Q: A tyrosine on a helix, with a lysine beside it, stands out in a site otherwise made of strands and loops. It belongs to the target, a bacterial DUF3224 domain-containing protein.

The target sequence is: MHHAHGTFTVEMKPAAASPAEGLTTFTMQKKFEGDLTGTGQGEMISAGDYKAGAAGYVAIETVTGTLDGRQGSFALAQLATVDASGPRMQVIVVPGSGTGALKGIGGTFTISIEHGQHFYQLDYTLPE

The starting minibinder, 64 residues long, is: MSEEEEEKLDEFLEIARERLGEIEGFKDQPEKFRAFILEDLNEAFEEYGLSEEGYEIVFFSLFT

Computed backbone of the complex, before any changes:
Amino acid sequence: MHHAHGTFTVEMKPAAASPAEGLTTFTMQKKFEGDLTGTGQGEMISAGDYKAGAAGYVAIETVTGTLDGRQGSFALAQLATVDASGPRMQVIVVPGSGTGALKGIGGTFTISIEHGQHFYQLDYTLPE
Amino acid sequence: MSEEEEEKLDEFLEIARERLGEIEGFKDQPEKFRAFILEDLNEAFEEYGLSEEGYEIVFFSLFT
């Protein structure tokens, strides 16, 4: 098990028309720094009422760059909700999504927000 | 989204990041997280004239 740390920034933009009533879609772009250096590009679908603090979303993105010196790409899948108890989030490496020197990558991705900045920890495995 | 709304969104997002930065360990303080949403973000929605779409962009820029 390997552990990578760093920060990222995120930019959200409206996507095309909503796929159904009650759903909103966005594109997202990320720039990663630290042990993972590169960019992310993906989409998000949300539901609920974020102004009332009761909502959730799913997102999927492709990350391209260098992880601990290995060049390649992989995908992350994200599920998050918010309610009266605060946010909950789960982010995983999509099985089978690795390319290049990251082929076979698996793991989980943890986000924490401190001082208004996104910090990550990627806990990952690679084939022997 | 209009150019005018993009400018308002960028302006508020910077302010929101500063205010959020004053709330350390917010996931361990759910009442502060909820108050930030209900008071700061919702106030910006009203004050800055953001669309519903703009509000969600700000929210996701802060929390994803």

How do they meet?

A: All structures and binding effects discussed here are computed, not measured. The binder's second and third helices meet that pair, target Tyr50 and Lys51. The third also lies across target Met12, Phe26, Met44 and Tyr57, a largely nonpolar strand surface. Each variant is compared with the best design so far, the incumbent.

Q: What comes of giving the binder asparagine in place of Gly21, methionine in place of Leu38 and glutamine in place of Leu62?

A: The combination is predicted to be deleterious. In the incumbent, Gly21 grazes target His115 and Gly116, Leu38 rests on target Ala52, and Leu62 brushes target Ile113 and His118. The variant cannot be placed reliably, so its contacts are unknown.

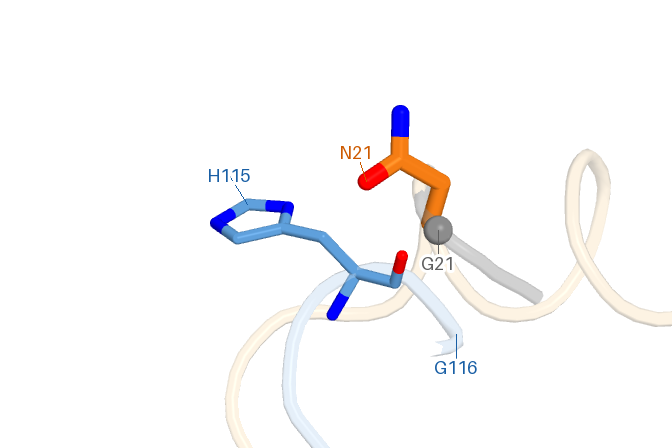
Asparagine in place of Gly21 near target His115 and Gly116, with the old residue gray, the new orange and the target's residues blue. Dashes in these pictures mark polar contacts in a single prediction; only those that persist from model to model count as bonds in the text.

Q: And leucine in place of Glu53, asparagine in place of Glu56 and tyrosine in place of Thr64?

A: These are also predicted to be deleterious, leaving no dependable pose. Originally Glu53 meets target Pro14, Glu56 meets target Phe26 and Tyr50, and the terminal Thr64 meets target Met44 and Tyr57. Any of the changes could be responsible.

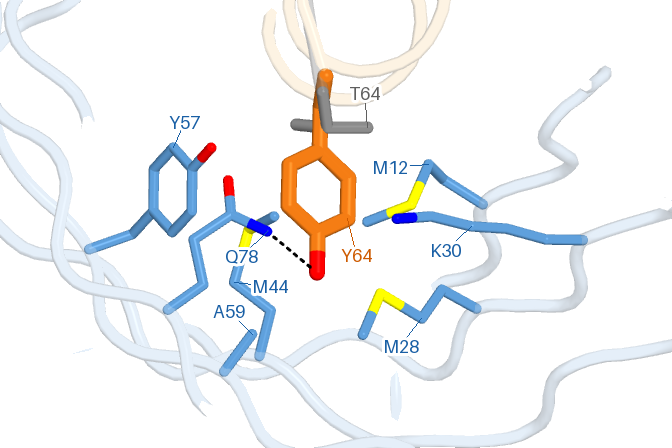
Tyrosine in place of Thr64, near target Met28, Lys30, Met44 and Tyr57.

Q: What about leucine in place of Arg17 with glutamine in place of Lys27?

A: The predicted effect is neutral, so neither is kept. On the first helix, Arg17 only skims the target, whereas leucine lies against target Ile113, Gly116 and His118. The loop glutamine makes faint contacts. Meanwhile binder Asn42 and Phe45 lose their packing against target Lys51, which may offset the gains.

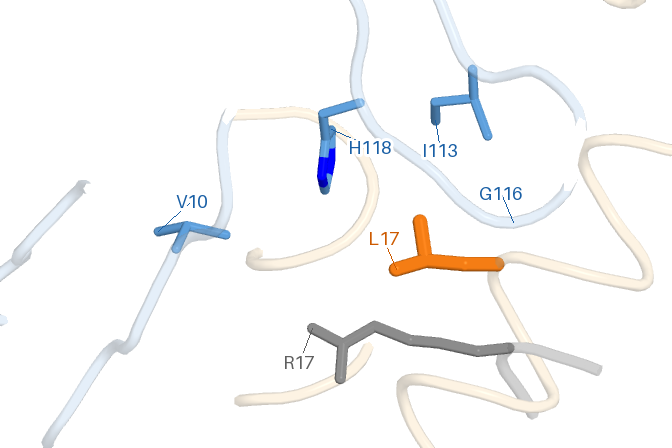
Leucine in place of Arg17, with target Val10, Ile113, Gly116 and His118.

Q: How does tyrosine in place of Phe60 fare?

A: It is predicted to be neutral and is not retained. This third-helix ring sits among target Met12, Phe26, Met44, Ser46, Tyr50 and Tyr57. Tyrosine keeps those neighbors and adds target Ala55, suggesting room for a hydroxyl.

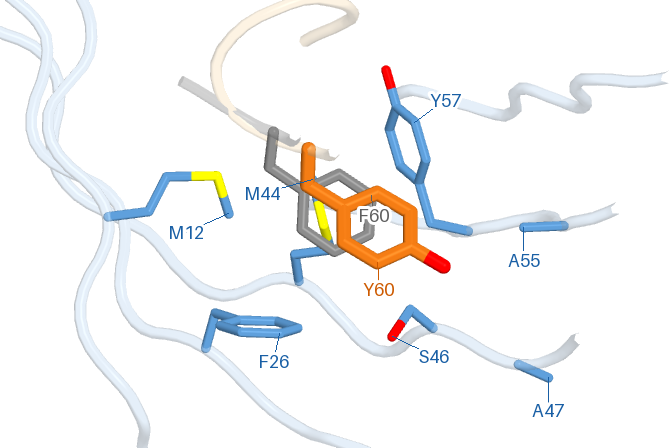
Tyrosine in place of Phe60, among target Met12, Phe26, Met44, Ala55 and Tyr57.

Q: Suppose the binder has tyrosine in place of both Arg17 and its own Phe26, with asparagine in place of Phe60?

A: The prediction is again neutral, and the incumbent stays. Asn60 hydrogen-bonds to target Ser46 but gives up the aromatic neighbors. Tyr17 reaches target Gly116 and His118, while Tyr26, at a previously unengaged loop position, meets target Pro87 and Ile113. Gains and losses may cancel.

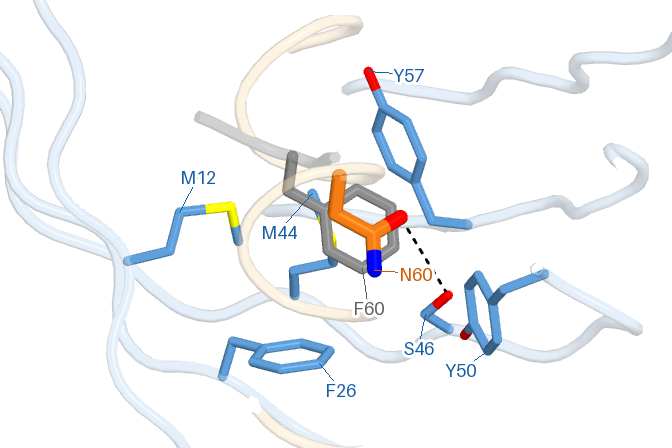
Asparagine in place of Phe60, with target Met12, Met44, Ser46 and Tyr57.

Q: What of tyrosine in place of Met1 and alanine in place of Phe63?

A: That pair is predicted to be deleterious, and its placement is uncertain. Met1 has no steady target partner, whereas Phe63 leans on target Ile113. Losing that nonpolar bulk is a plausible cause, though it is not isolated.

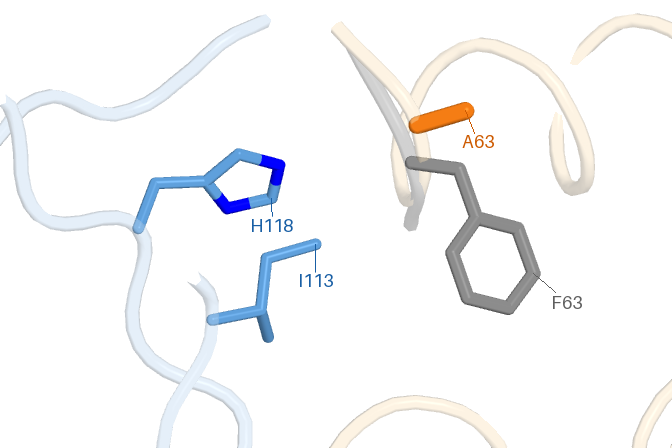
Alanine in place of Phe63, beside target Ile113 and His118.

Q: And tyrosine in place of the binder's Ile57?

A: By itself it is predicted to be deleterious. Isoleucine fits against target Met12, Pro14 and Phe26 from the third helix. No trustworthy pose emerges with tyrosine, perhaps because the ring is too large there.

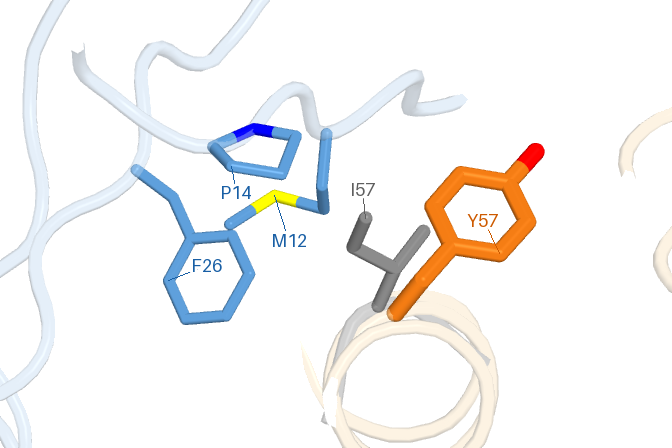
Tyrosine in place of binder Ile57, by target Met12, Pro14 and Phe26.

Q: What happens with threonine in place of Ile37, proline in place of Ile57 and isoleucine in place of Phe60?

A: A deleterious effect is predicted, with no clear binding arrangement. Ile37 originally touches target Lys51, and the other two cover the nonpolar strands. Proline lacks the backbone hydrogen that a helix needs and may distort this one, but the substitutions cannot be separated.

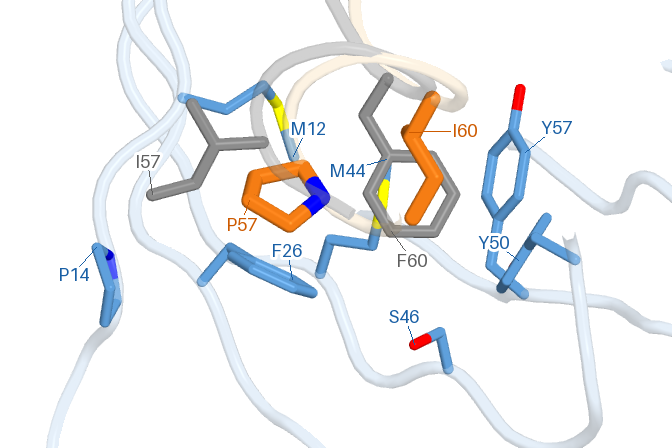
Isoleucine in place of Phe60 and proline in place of Ile57, near target Met12, Pro14, Phe26 and Met44.

Q: How about aspartate in place of Glu52?

A: This is predicted to be neutral, so the starting design remains the incumbent. The shorter acid preserves the salt bridge from the third helix to target Lys51, and its backbone hydrogen-bonds to target Tyr50. Either length seems able to deliver the charge.

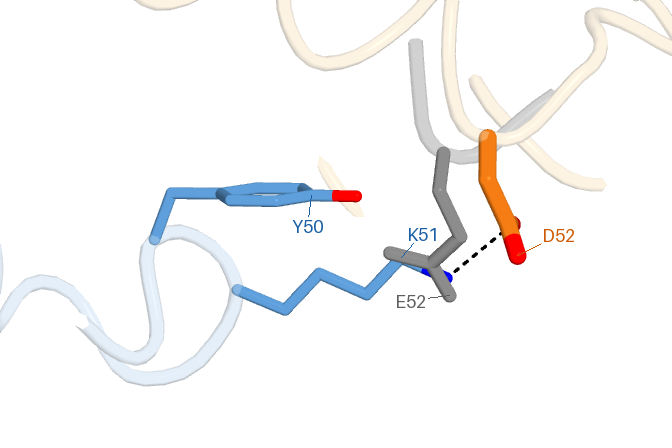
Aspartate in place of Glu52, beside target Tyr50 and Lys51.

Q: What about tyrosine in place of binder Phe26, leucine in place of Glu53 and valine in place of Thr64?

A: Together they are predicted to be beneficial, and this variant becomes the incumbent. Tyr26 gains target Pro87 and Ile113, and Leu53 adds target Phe26 to the Pro14 contact. Val64 keeps threonine's partners, adds target Val10 and Met28, and hydrogen-bonds through its backbone to target Lys30. Trading a hydroxyl for a methyl plausibly suits this methionine-rich patch, though the credit belongs to the set.

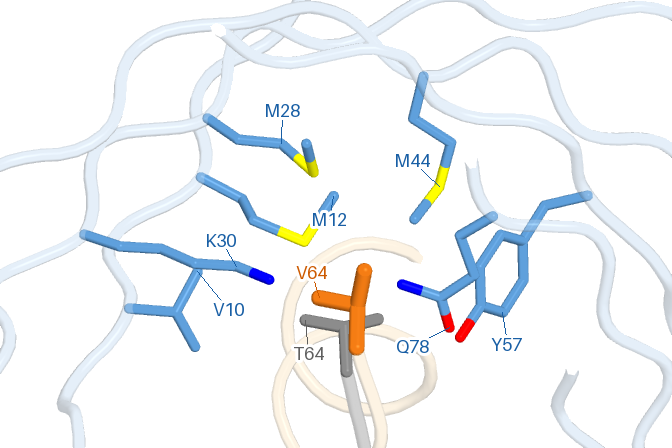
Valine in place of Thr64, among target Val10, Met28, Lys30, Met44 and Tyr57.

Q: On that design, what do leucine in place of Arg17 and lysine in place of Asn42 do?

A: They are predicted to be deleterious, and the complex is too uncertain to interpret. In the incumbent, Arg17 touches target Gly116, while Asn42 on the second helix hydrogen-bonds to the backbone of target Lys51. Lysine might sacrifice that bond and bring like charges together.

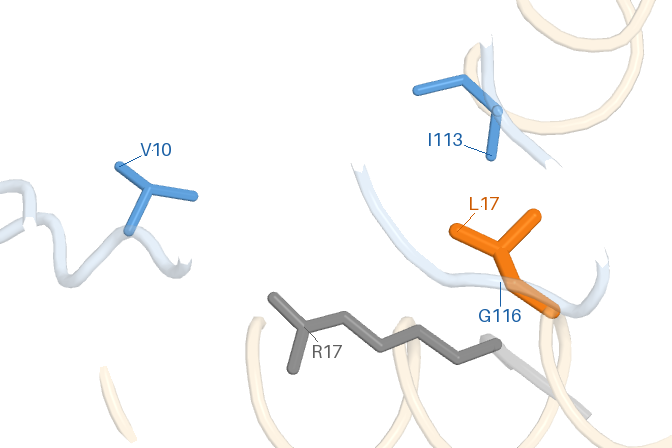
Leucine in place of Arg17, overlaid on the earlier design's pose, with target Val10, Ile113 and Gly116.

Q: And phenylalanine in place of Ile57?

A: The substitution is predicted to be deleterious, without a reliable pose. Isoleucine still meets target Met12, Pro14 and Phe26 in the incumbent. Since both aromatic replacements fare poorly, ring size or shape is a likelier problem than tyrosine's hydroxyl.

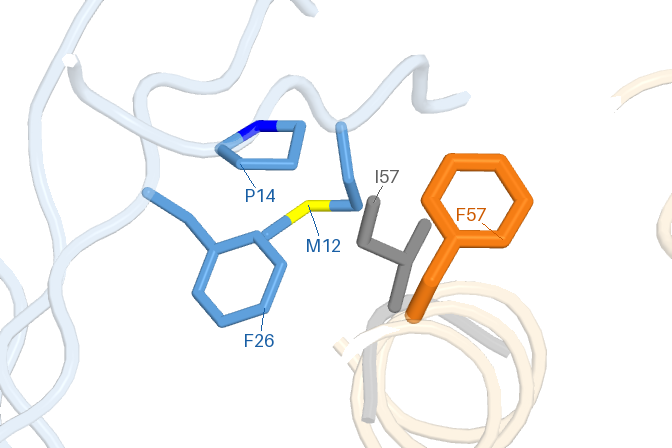
Phenylalanine in place of Ile57, by target Met12, Pro14 and Phe26.

Q: What follows from tyrosine in place of Phe60 with leucine in place of Phe63?

A: The pair is predicted to be beneficial, and both carry forward. Tyr60 keeps its strand neighbors but leaves target Tyr50. Leu63 retains target Val82 and gains target Tyr57, giving up target Pro87 and a backbone hydrogen bond to target His118. Binder Tyr26 also gains a hydrogen bond to the backbone of target Ile113. Tyr60 alone is neutral in the starting design, so the gain may depend on leucine or the changed surroundings.

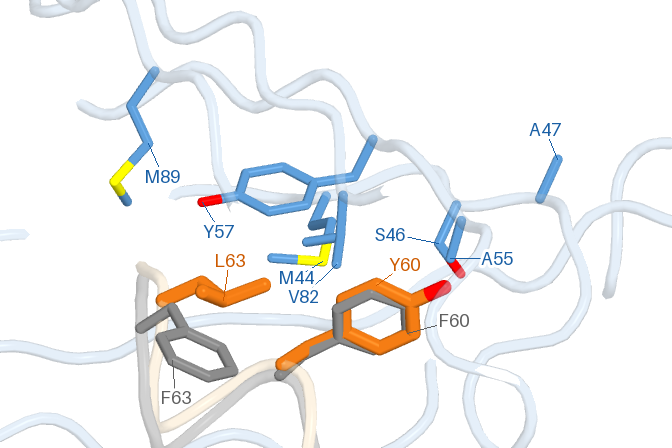
Tyrosine in place of Phe60 and leucine in place of Phe63, with target Met44, Ser46, Tyr57 and Val82.

Q: How do glutamine in place of Lys27 and lysine in place of Leu38 compare?

A: They are predicted to be beneficial and join the incumbent. Gln27 keeps lysine's contact with target Pro87 and its hydrogen bond to the backbone of target Ile111, but loses target Ser112. Lys38 lets go of target Ala52. Elsewhere, binder Arg34 switches its hydrogen bond from the backbone of target Ala52 to that of Ala84. These contacts do not clearly explain the gain.

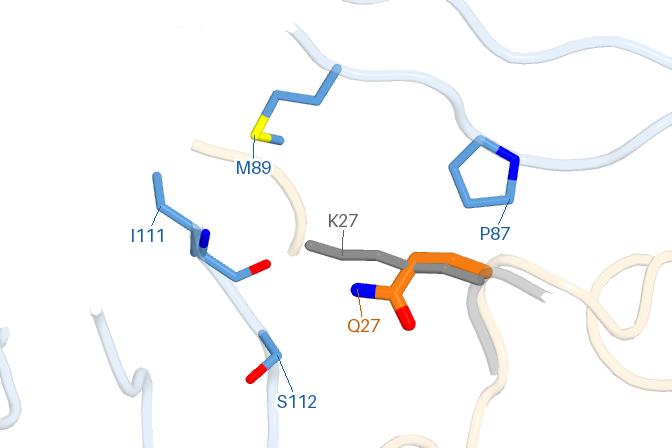
Glutamine in place of Lys27, near target Pro87, Met89, Ile111 and Ser112.

Q: What about valine in place of Phe33, tyrosine in place of Phe59 and phenylalanine in place of Ser61?

A: This variant is predicted to be strongly deleterious, with no credible placement. In the incumbent, Phe33 covers target Val82 and Pro87, Phe59 meets target Tyr50, and the backbone of Ser61 hydrogen-bonds to target His118. Shrinking the first could remove packing, while enlarging the others could crowd the interface.

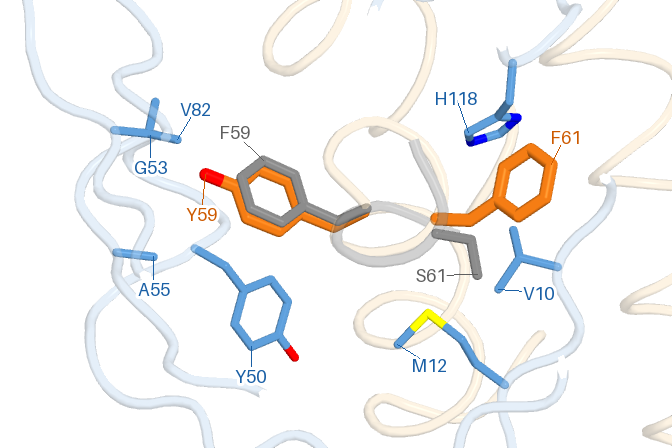
Phenylalanine in place of Ser61 and tyrosine in place of Phe59, with target Val10, Tyr50, Val82 and His118.

Q: And arginine in place of Ile37 with isoleucine in place of Leu63?

A: The predicted result is deleterious. Where Ile37 only brushes the target, arginine hydrogen-bonds to the backbone of target Lys51 and lies along Ala52 and Gly53. Ile63 keeps target Tyr57 and adds Pro87. However, binder Tyr26 loses that proline, and binder Arg17 loses target Ile113 and its hydrogen bond to target Gly116. The local gains may cost more elsewhere.

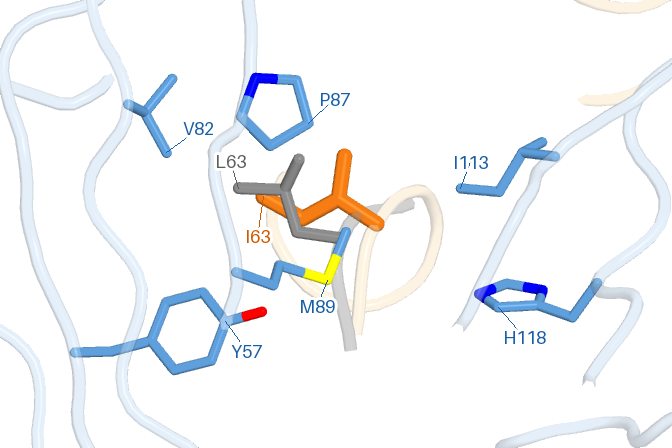
Isoleucine in place of Leu63, among target Tyr57, Val82, Pro87 and Ile113.

Q: What does leucine in place of Arg17 do alone?

A: Here it is predicted to be strongly beneficial, giving a new incumbent. Leucine forgoes arginine's hydrogen bond to target Gly116 but still lies against that residue and Ile113, and adds target His118. Binder Phe45 also regains target Lys51. A compact nonpolar side chain may suit this edge of the site. Yet similar leucine contacts appear in the earlier neutral variant, and the pairing with Lys42 is deleterious, so the benefit seems to depend on the rest of the binder.

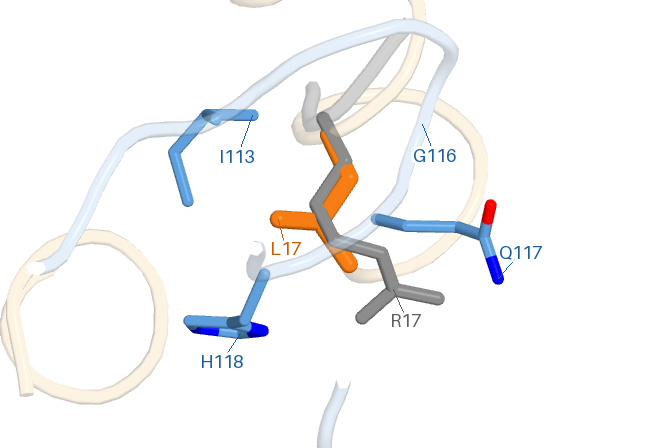
Leucine in place of Arg17, beside target Ile113, Gly116, Gln117 and His118.

Q: How about glutamine in place of Arg34 with aspartate in place of Glu52?

A: They are predicted to be deleterious, and neither is kept. Gln34 trades arginine's hydrogen bond to the backbone of target Ala84 for bonds to the backbones of target Gly53 and Asp83, while binder Tyr26 loses target Pro87. Asp52 preserves glutamate's interactions and is neutral alone in the starting design, which points tentatively to glutamine.

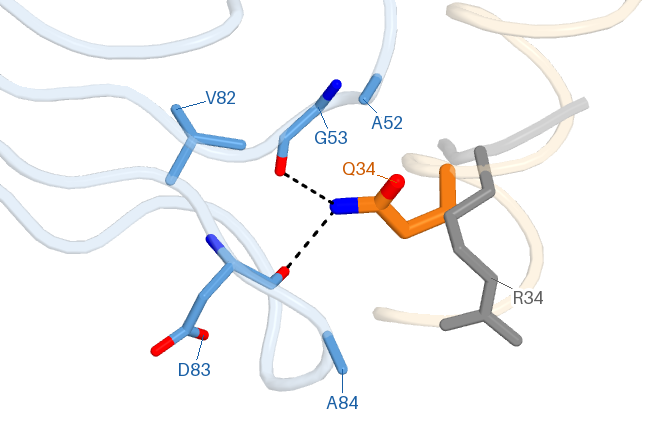
Glutamine in place of Arg34, near target Gly53, Asp83 and Ala84.

Q: Which design comes out best overall?

A: It is the one carrying Leu17, Tyr26, Gln27, Lys38, Leu53, Tyr60, Leu63 and Val64. It is predicted to be far better than the start, with a confidently modelled interface.

Its sequence is: MSEEEEEKLDEFLEIALERLGEIEGYQDQPEKFRAFIKEDLNEAFEEYGLSELGYEIVFYSLLV

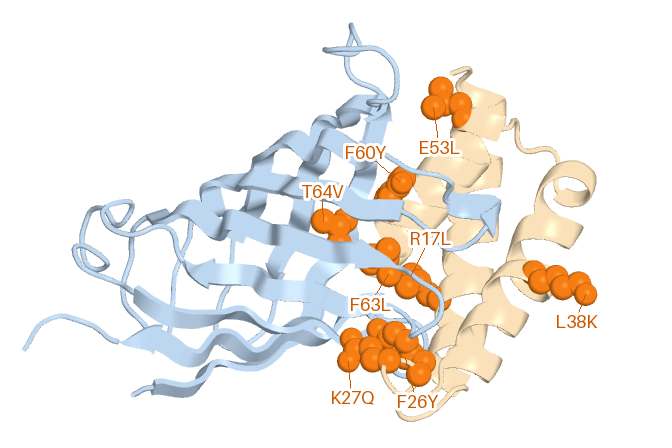
The whole final complex, with the target pale blue, the binder pale orange and side chains that differ from the start as orange spheres.

Q: So what does this target want from a binder?

A: The predictions favor a largely nonpolar helical face over target Met12, Phe26, Met44 and Tyr57. On the binder, that means an aromatic ring at 60, isoleucine at 57, and aliphatic residues at 53, 63 and 64, though those three are supported only in combinations. Asparagine at 60 is tolerated in one combination.

Around target Tyr50 and Lys51, the favored binder keeps an acid at 52, a hydrogen-bonding asparagine at 42, and rings at 45, 55 and 59. Toward target Pro87 and Ile113, it offers Phe33, Tyr26 and Gln27, along with Leu17, the clearest single gain once the other substitutions are present.

The predictions argue most directly against aromatic rings at binder position 57. Less certainly, because other substitutions accompany them, they disfavor proline at 57, lysine at 42, glutamine at 34, bulky rings at 61 or 64, and small side chains at 33 or 63.